The target is the addiction module antidote protein of the HigA family from Verrucomicrobiae, possibly a single domain of it: MNLKTNPAAGLIHDELEARGIAASRAAEGMHIPRSRLSDIFGGRKGVSVDTALRIERYLGISASLLMRLQADFDLSKATREKGAELKRTIKPLTV

The starting antibody Fv, numbered sequentially along its heavy (H:) and light (L:) chains, with target residues left unprefixed, is: VH: EVQLQQSGAEIVRSGASVKLSCAASGFTSNRLYIHWVKQRPEQGLEWIGWIYTFNGRTAYAPKFQGKATMTADTSSNTAYLQLSRLTSEDTAVYFCNGRMIIGGGGLISYWGQGTTLTVSS VL: DVLMTQTPLSLPVSLGDQASISCRSSQSLLDDEGNTFLEWYLQKPGQSPKLLIYKVSNRYSGVPDRFSGSGSGTDFTLKISRVEAEDLGVYYCFQTYDGTFTFGGGTKLEIK

Co-folded model of the target and the binder:
Amino acid sequence: MNLKTNPAAGLIHDELEARGIAASRAAEGMHIPRSRLSDIFGGRKGVSVDTALRIERYLGISASLLMRLQADFDLSKATREKGAELKRTIKPLTV
Amino acid sequence: EVQLQQSGAEIVRSGASVKLSCAASGFTSNRLYIHWVKQRPEQGLEWIGWIYTFNGRTAYAPKFQGKATMTADTSSNTAYLQLSRLTSEDTAVYFCNGRMIIGGGGLISYWGQGTTLTVSS
Amino acid sequence: DVLMTQTPLSLPVSLGDQASISCRSSQSLLDDEGNTFLEWYLQKPGQSPKLLIYKVSNRYSGVPDRFSGSGSGTDFTLKISRVEAEDLGVYYCFQTYDGTFTFGGGTKLEIK
């Protein structure tokens, strides 16, 4: 999968929108800086485990689902950035 | 082929309680918000509240606090609206509306057929 | 609470006319990301409400392009460029801002 944008960020944004909750109000309710949500939505930060747990408490979105989506994004990005070098330098183990 | 199937018409005596149902099918996920909406005869629409079928969280309009209780059964994807201490003011059609945000800011919005509640004295 | 005021209460038209329905909110529906949380619904006689427009101006799937929404802040308009018989019914605006949800009082679109 070639993920150009973070699906965890998209899910959080969409769930806030479904409830009509402004990002600033959500950040206040989760006791996180307002900049953290804006950075997540803007692609500057990923969703950490701590943030995923706070979102689960506040919105009821599974923290496990958020972390799986974040991991999919991280793997997609890392494969694009490091994939060729890793293939060149690490040889598959022959059993 | 999203469907919201509501329970049948009810005639209930004043002072009693009633529980209405809204069964959702055909949605692609369990992240569905069910909104309940009241419409008295020849009158407008009133928002009662929503329930998130994923985890049972709710929000209520202030007017319906203490009157309405929403619950959900996640295994059957069915939402329930319980109305207590019924009066003639509760005689209305009750709609459920399933709402889901999809990627790119899109919206899925689908309505049940409505349930007519008549409160007799 | 956000109050939603619709005008007119009744709008008599002839088929083929333009129609314009106004909705005013008691506070801004604009969030800090630039989204405005205003929807339009049509309820035909004996039917459930149906979504026409979301986020002020986005037509819902299957809604004809003769329906258009506009406005900003607190003032919103639904326009129908050429009214057809299937457009008759009661139109509601609906706000979904900041964890609150409120319908306007409705505007009945009916034949003169």

Every structure and binding outcome here comes from prediction, and none from experiment.

## Candidate 1: H:Arg31 and L:Glu33

The first candidate has tyrosine in place of H:Arg31, which lies against Leu11 and forms a salt bridge with Glu15, and serine in place of L:Glu33, which hydrogen-bonds to His13. It comes out far behind the starting sequence in the prediction. The model finds no reliable binding arrangement. Losing either charged side chain could be responsible.

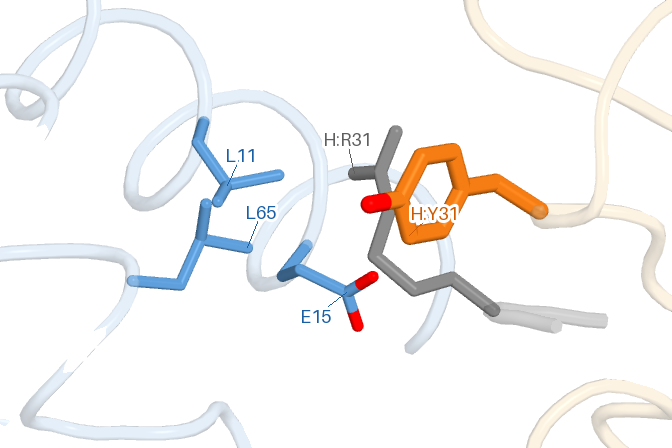
Tyrosine (orange) in place of H:Arg31 (gray), with the target's Leu11, Glu15 and Leu65 in blue. In every panel, a dashed line is a polar contact in that particular model; the description keeps to bonds found in a majority of the models.

## Candidate 2: H:Ile101

Valine is put in place of H:Ile101, which rests on Asp14, Glu17 and Ala18. Predicted affinity increases, and this becomes the parent sequence for subsequent substitutions. Valine keeps those contacts, while L:Asp32 loses its salt bridge with Arg34 and gains a hydrogen bond to the Ser24 backbone. The shorter branched side chain may fit more comfortably against this helix.

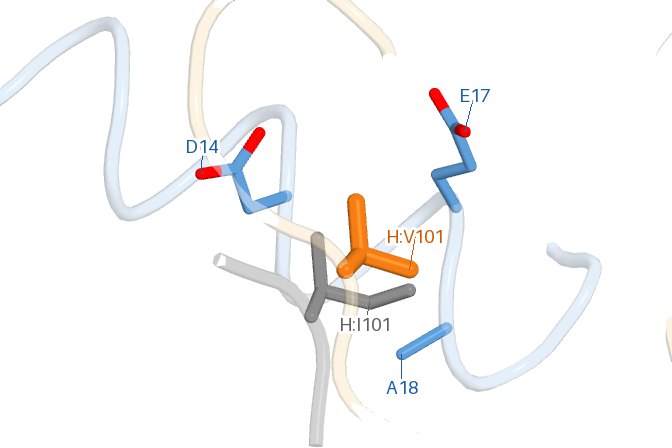
Valine in place of H:Ile101, beside Asp14, Glu17 and Ala18.

## Candidate 3: L:Gly99

Leucine stands in place of L:Gly99, whose backbone hydrogen-bonds to that of Gly20. The substitution is predicted to impair binding severely. The antibody cannot be placed with confidence, so contacts offer no explanation, and the result may depend on the rest of this sequence.

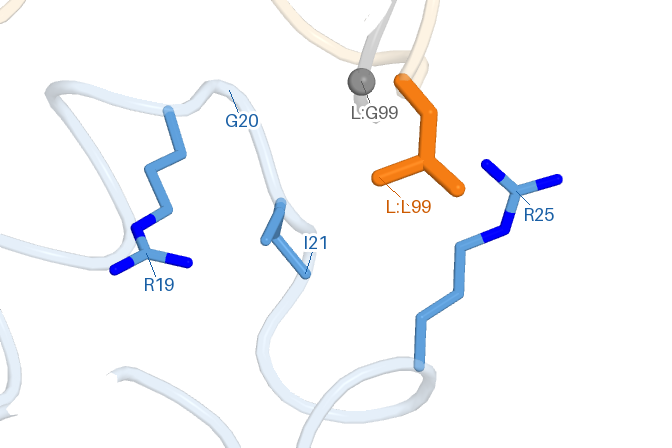
Leucine in place of L:Gly99, near Arg19, Gly20, Ile21 and Arg25.

## Candidate 4: L:Asp32

This candidate carries threonine in place of L:Asp32, which hydrogen-bonds to the side chain and backbone of Ser24. By the model, it is much less likely to bind. No dependable complex emerges. A neutral, branched threonine may be unable to reproduce the carboxylate's hydrogen bonds or its attraction to nearby Arg34.

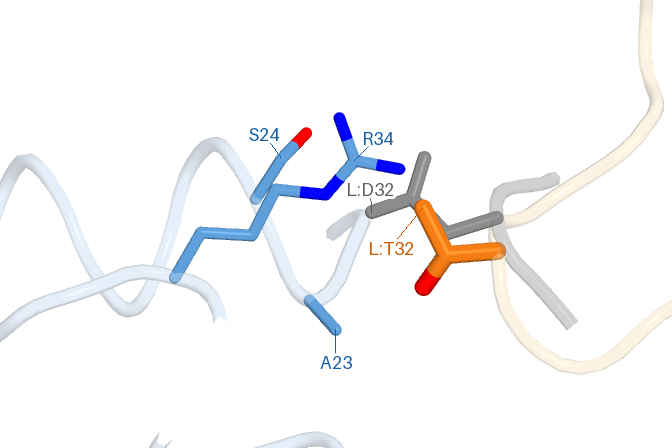
Threonine in place of L:Asp32, with Ala23, Ser24 and Arg34.

## Candidate 5: H:Val101

Phenylalanine in place of H:Val101 alters the side chain that meets Asp14, Glu17 and Ala18. Predicted affinity decreases sharply. The binding orientation becomes uncertain, perhaps because a rigid ring is awkward to accommodate so near the helix.

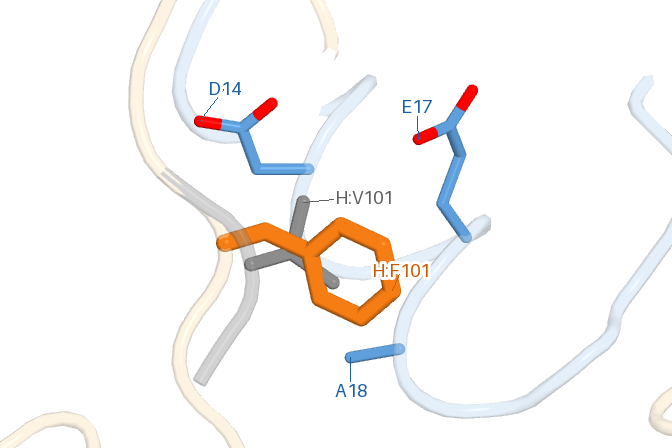
Phenylalanine in place of H:Val101, against Asp14, Glu17 and Ala18.

## Candidate 6: H:Tyr33, H:Asn55 and L:Asp98

Here tryptophan is in place of H:Tyr33, histidine in place of H:Asn55, and threonine in place of L:Asp98. The tyrosine hydrogen-bonds to Glu15 and Arg19 and lies over Ala18 and Arg19; the asparagine grazes Arg19, Leu59 and Gly60; the aspartate's backbone hydrogen-bonds to Arg25. The combination is expected to hurt greatly. The model settles on no clear complex. Loss of the tyrosine hydroxyl is one plausible cause among these simultaneous changes.

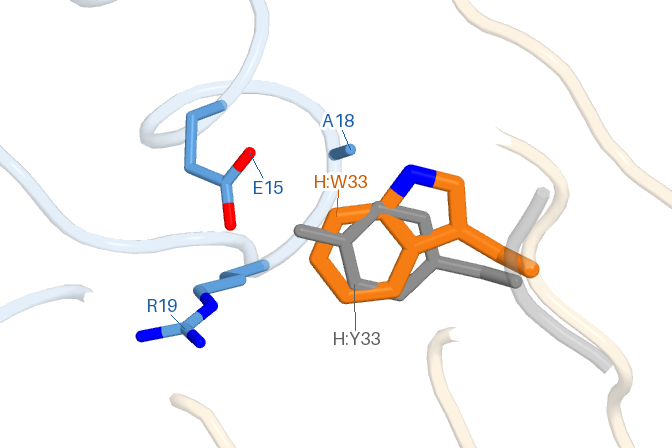
Tryptophan in place of H:Tyr33, near Glu15, Ala18 and Arg19.

## Candidate 7: L:Asp98, L:Gly99 and L:Phe101

Light-chain CDR3 receives tyrosine in place of both L:Asp98 and L:Gly99, whose backbones hydrogen-bond to Arg25 and Gly20 respectively, and tryptophan in place of L:Phe101, which contacts Arg19. This candidate falls far behind in the prediction. Its placement is unreliable, possibly because so much added bulk distorts the loop.

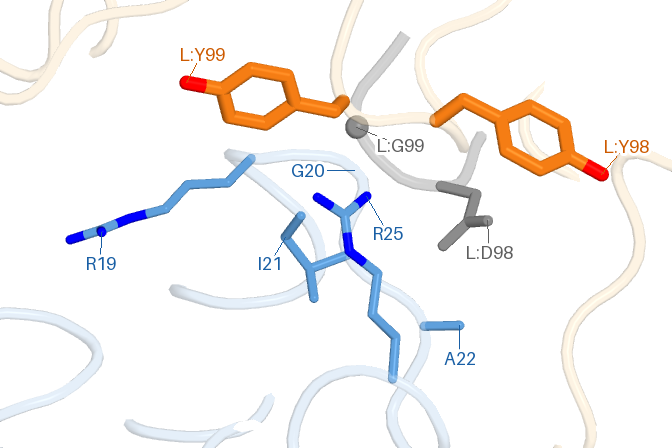
Tyrosines in place of L:Asp98 and L:Gly99, overlaid on the parent's pose beside Arg19, Gly20, Ile21, Ala22 and Arg25.

## Candidate 8: L:Glu33

Glutamine in place of L:Glu33 removes the charge from the hydrogen-bonding partner of His13 while preserving its size. The substitution is predicted to impair binding. Glutamine leaves His13 and settles against Ala23, suggesting that the carboxylate suits this site better than an amide does.

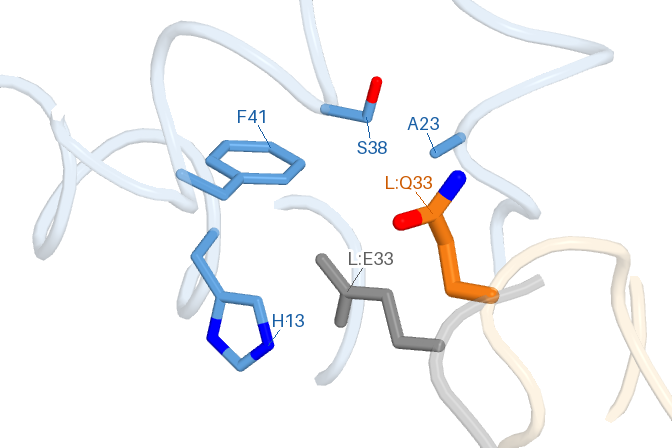
Glutamine in place of L:Glu33, among His13, Ala23, Ser38 and Phe41.

## Candidate 9: L:Phe101

Tyrosine in place of L:Phe101 adds a hydroxyl to the ring that lies against Arg19. Binding is far less likely, by the model. No trustworthy arrangement is found. The hydroxyl may lack a partner here, although there are no contacts to confirm this.

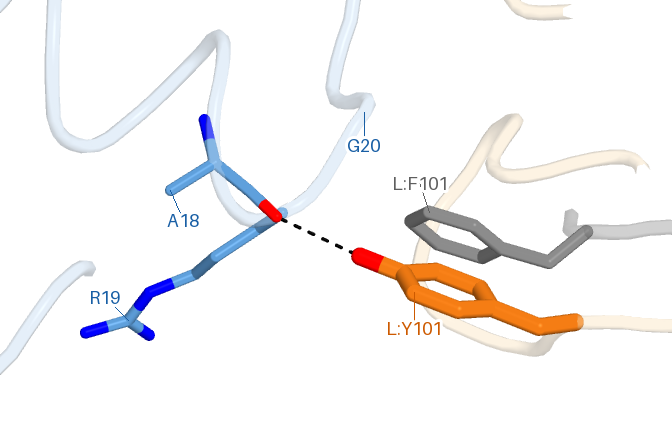
Tyrosine in place of L:Phe101, next to Ala18, Arg19 and Gly20.

## Candidate 10: H:Tyr33

Threonine is tried in place of H:Tyr33, which hydrogen-bonds to Glu15 and Arg19 and covers Ala18 and Arg19. Predicted affinity decreases steeply. The complex is left undefined. Threonine retains a hydroxyl but probably lacks the reach for those bonds, and it has no ring to cover the helix.

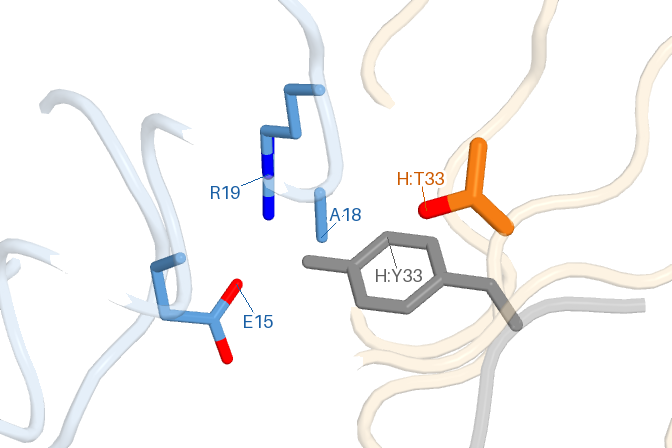
Threonine in place of H:Tyr33, facing Glu15, Ala18 and Arg19.

## Candidate 11: H:Tyr52 and H:Arg57

Heavy-chain CDR2 takes leucine in place of H:Tyr52, which touches and hydrogen-bonds to Glu15, and glutamine in place of H:Arg57, which bonds to the backbone of the target's Arg57 and Tyr58 but sits near the positive Arg19. The pair comes out ahead in the prediction and enters the parent sequence. Leucine only brushes Glu15 and Arg19, whereas glutamine hydrogen-bonds to Arg19. Exchanging repulsion for a hydrogen bond may explain the gain, though neither substitution is tested alone.

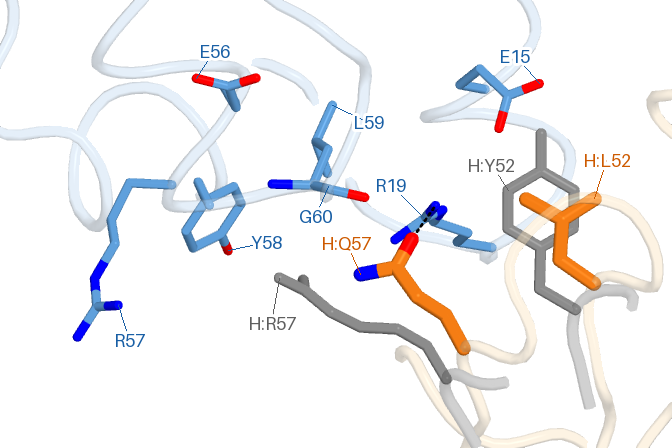
Leucine in place of H:Tyr52 and glutamine in place of H:Arg57, with the target's Glu15, Arg19 and Glu56 through Gly60.

## Candidate 12: H:Tyr33 and L:Glu33

Glutamate is in place of H:Tyr33, which engages Glu15, Ala18 and Arg19, and leucine in place of L:Glu33, the partner of His13. Together they are expected to hurt badly. The model gives no credible placement. Glutamate might be repelled by Glu15, and leucine's side chain cannot hydrogen-bond, so either could contribute.

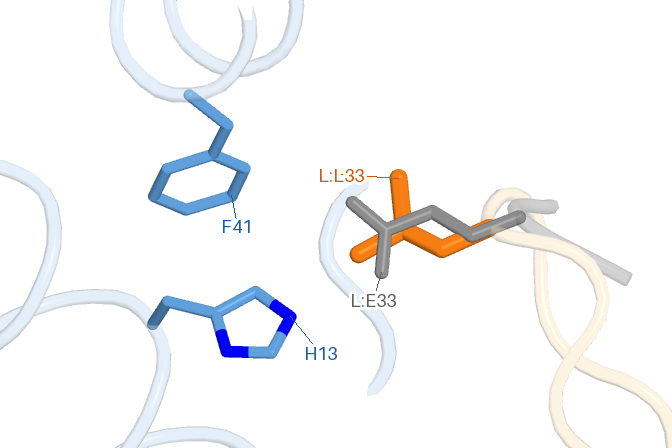
Leucine in place of L:Glu33, superimposed on the parent's pose near His13 and Phe41.

## Candidate 13: H:Gly106

Lysine is introduced in place of H:Gly106, a CDR3 residue with no persistent target contact. It is predicted to improve binding and is carried forward. Lysine makes no lasting contact either, but the H:Gly103 backbone now hydrogen-bonds to Asp14, and H:Arg31 to the backbone of Leu59 and Gly60. L:Glu33 loses its bond to His13. The effect seems indirect, perhaps through restraint of a glycine-rich loop.

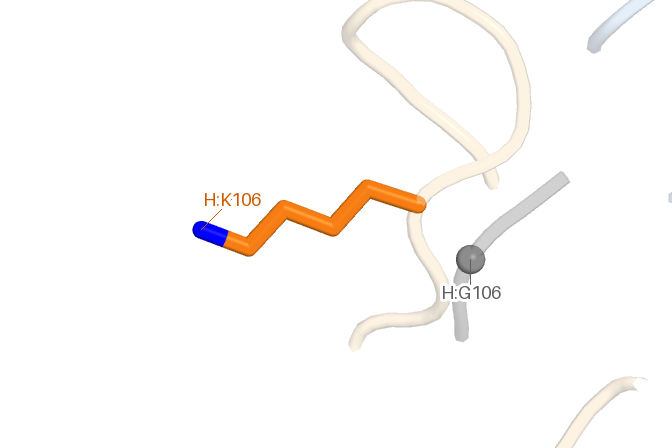
Lysine in place of H:Gly106, with no target residue close enough to be drawn.

## Candidate 14: H:Val101, L:Phe37 and L:Phe101

This candidate combines tyrosine in place of H:Val101, asparagine in place of L:Phe37, and glutamine in place of L:Phe101. The valine contacts Asp14, Glu17 and Ala18, L:Phe37 rests on Glu17, and L:Phe101 on Arg19 and Gly20. Predicted affinity decreases greatly. Tyrosine keeps the valine's contacts, but both amides merely skim the target, and the backbones of H:Gly104 and H:Gly105 release Asp14. Reduced aromatic packing and a displaced heavy-chain loop may both matter.

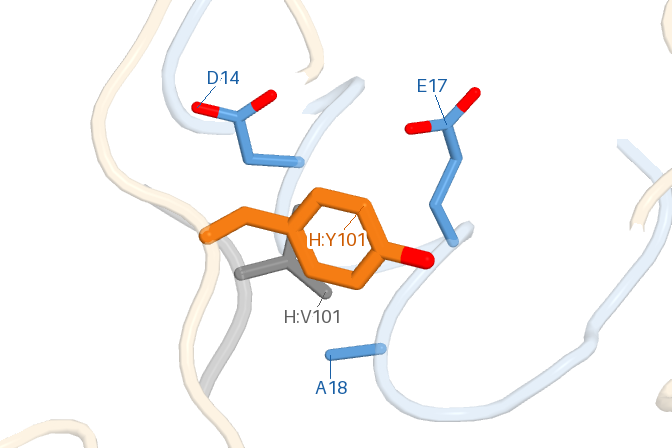
Tyrosine in place of H:Val101, alongside Asp14, Glu17 and Ala18.

## Candidate 15: H:Thr53, L:Phe37 and L:Gly99

Isoleucine goes in place of H:Thr53, which has no regular target contact; tyrosine in place of L:Phe37, which lies on Glu17; and leucine in place of L:Gly99, backbone-bonded to Gly20. The candidate is more likely to bind, by the model, and becomes the parent sequence.

Isoleucine still has no regular contact. Tyrosine adds a hydrogen bond to Glu17, and leucine keeps the Gly20 bond while reaching Ile21 and Arg25. H:Trp50 gains a bond to the Arg19 backbone, and H:Arg31 moves away from Arg19, Leu59 and Gly60 onto Leu11. The added bonding and packing plausibly help, but no substitution can be credited alone. The same leucine hurts the prediction in candidate 3, so its effect apparently depends on context.

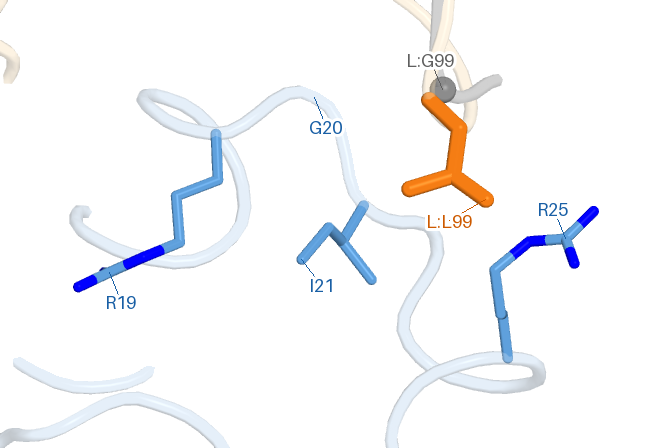
Leucine in place of L:Gly99, shown with Arg19, Gly20, Ile21 and Arg25.

## Candidate 16: H:Gly104

Lysine appears in place of H:Gly104, whose backbone hydrogen-bonds to Asp14. Predicted affinity is essentially unchanged, and the parent sequence stands. Lysine preserves that bond and adds one to Thr5, which may be worth little from so flexible a side chain.

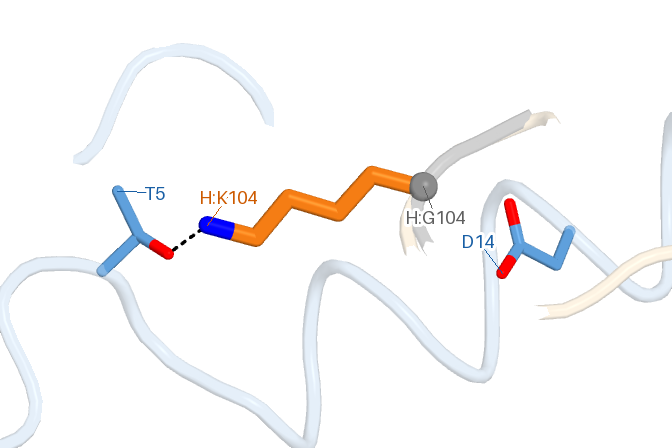
Lysine in place of H:Gly104, with Thr5 and Asp14.

## Candidate 17: L:Phe101

Tryptophan in place of L:Phe101 enlarges the ring that meets Arg19 and Gly20. The candidate draws roughly level in the prediction, so phenylalanine stays. Tryptophan keeps those contacts and extends to Ala18. There is evidently room for a larger ring, so size alone is unlikely to explain the result for tyrosine in candidate 9.

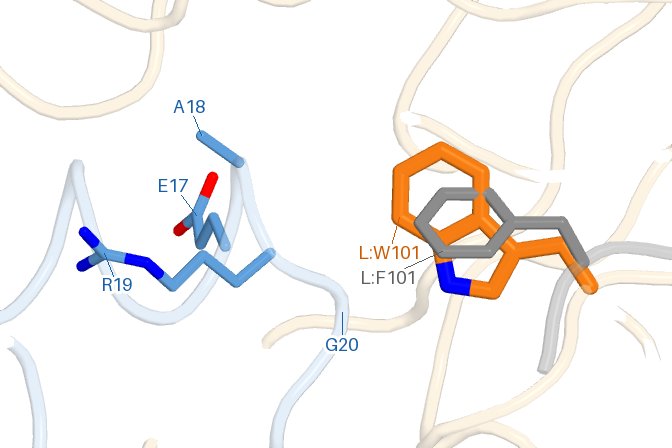
Tryptophan in place of L:Phe101, near Glu17, Ala18, Arg19 and Gly20.

## Candidate 18: H:Leu52, H:Gly104 and L:Phe101

Methionine is in place of H:Leu52, which grazes Arg19; arginine in place of H:Gly104, backbone-bonded to Asp14; and isoleucine in place of L:Phe101, which lies on Arg19 and Gly20. The set is predicted to impair binding heavily. The antibody shifts, none of the new residues holds a contact, and L:Tyr37 loses its bond to Glu17. Removing the aromatic ring is a plausible cause, though it is not isolated.

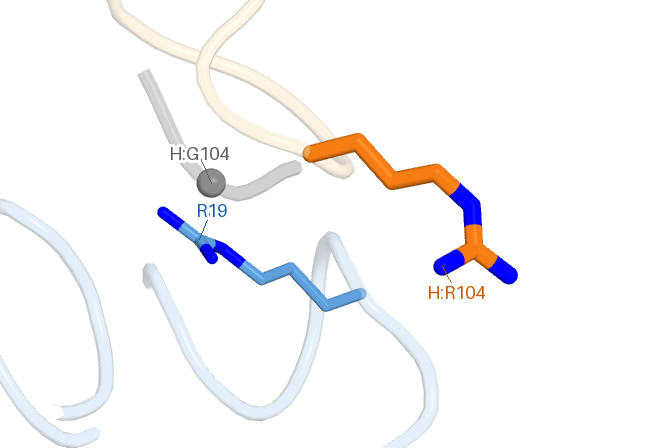
Arginine in place of H:Gly104, with the parent antibody overlaid on the new pose and the target's Arg19 drawn.

## What the predictions favor

Candidate 15 is the best overall, with a confidently modelled interface, and comes out far ahead of the starting sequence in the prediction. It carries H:Leu52, H:Ile53, H:Gln57, H:Val101, H:Lys106, L:Tyr37 and L:Leu99.

Its sequence is: VH: EVQLQQSGAEIVRSGASVKLSCAASGFTSNRLYIHWVKQRPEQGLEWIGWILIFNGQTAYAPKFQGKATMTADTSSNTAYLQLSRLTSEDTAVYFCNGRMVIGGGKLISYWGQGTTLTVSS VL: DVLMTQTPLSLPVSLGDQASISCRSSQSLLDDEGNTYLEWYLQKPGQSPKLLIYKVSNRYSGVPDRFSGSGSGTDFTLKISRVEAEDLGVYYCFQTYDLTFTFGGGTKLEIK

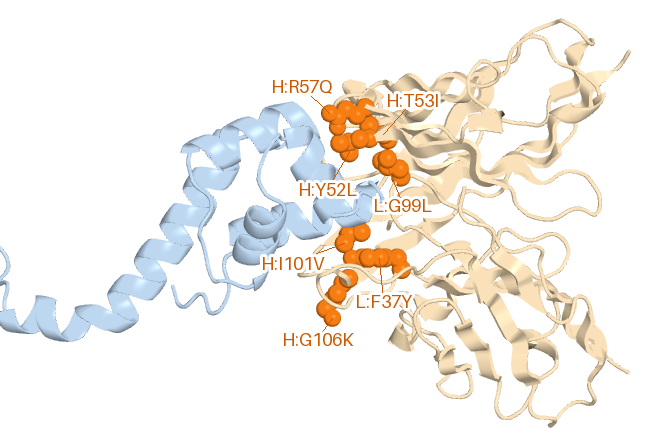
The final complex, with the target in pale blue, the antibody in pale orange, and side chains that differ from the start as orange spheres.

The interface centers on the helix from Asp14 to Arg19 and the loop that follows. Around Arg19, the predictions favor the aromatic rings of H:Tyr33, H:Trp50 and L:Phe101 (where tryptophan is also tolerated), together with a neutral hydrogen-bonding partner, H:Gln57. The acidic residues of the helix are met by H:Arg31 at Asp14 and Glu15, by L:Tyr37 and L:Lys55 at Glu17, and by the backbone of H:Gly103 through H:Gly105 at Asp14. Compact H:Val101 fits between Asp14, Glu17 and Ala18.

Beyond the helix, L:Asp98 and L:Leu99 pair their backbones with Gly20, with the leucine's nonpolar side chain covering Ile21 in this sequence context. Carboxylates at L:Asp98 and L:Asp32 complement Arg25 and Arg34, and glutamate, finally lying against Phe41, remains the preferred residue at L:Glu33.

The predictions discourage replacing H:Tyr33, neutralizing L:Asp32 or L:Glu33, putting an aromatic ring in place of H:Val101, and putting tyrosine in place of L:Phe101. Less certainly, because the evidence comes from combined substitutions, they also argue against a positive charge facing Arg19 and against giving up the rings of L:Tyr37 and L:Phe101.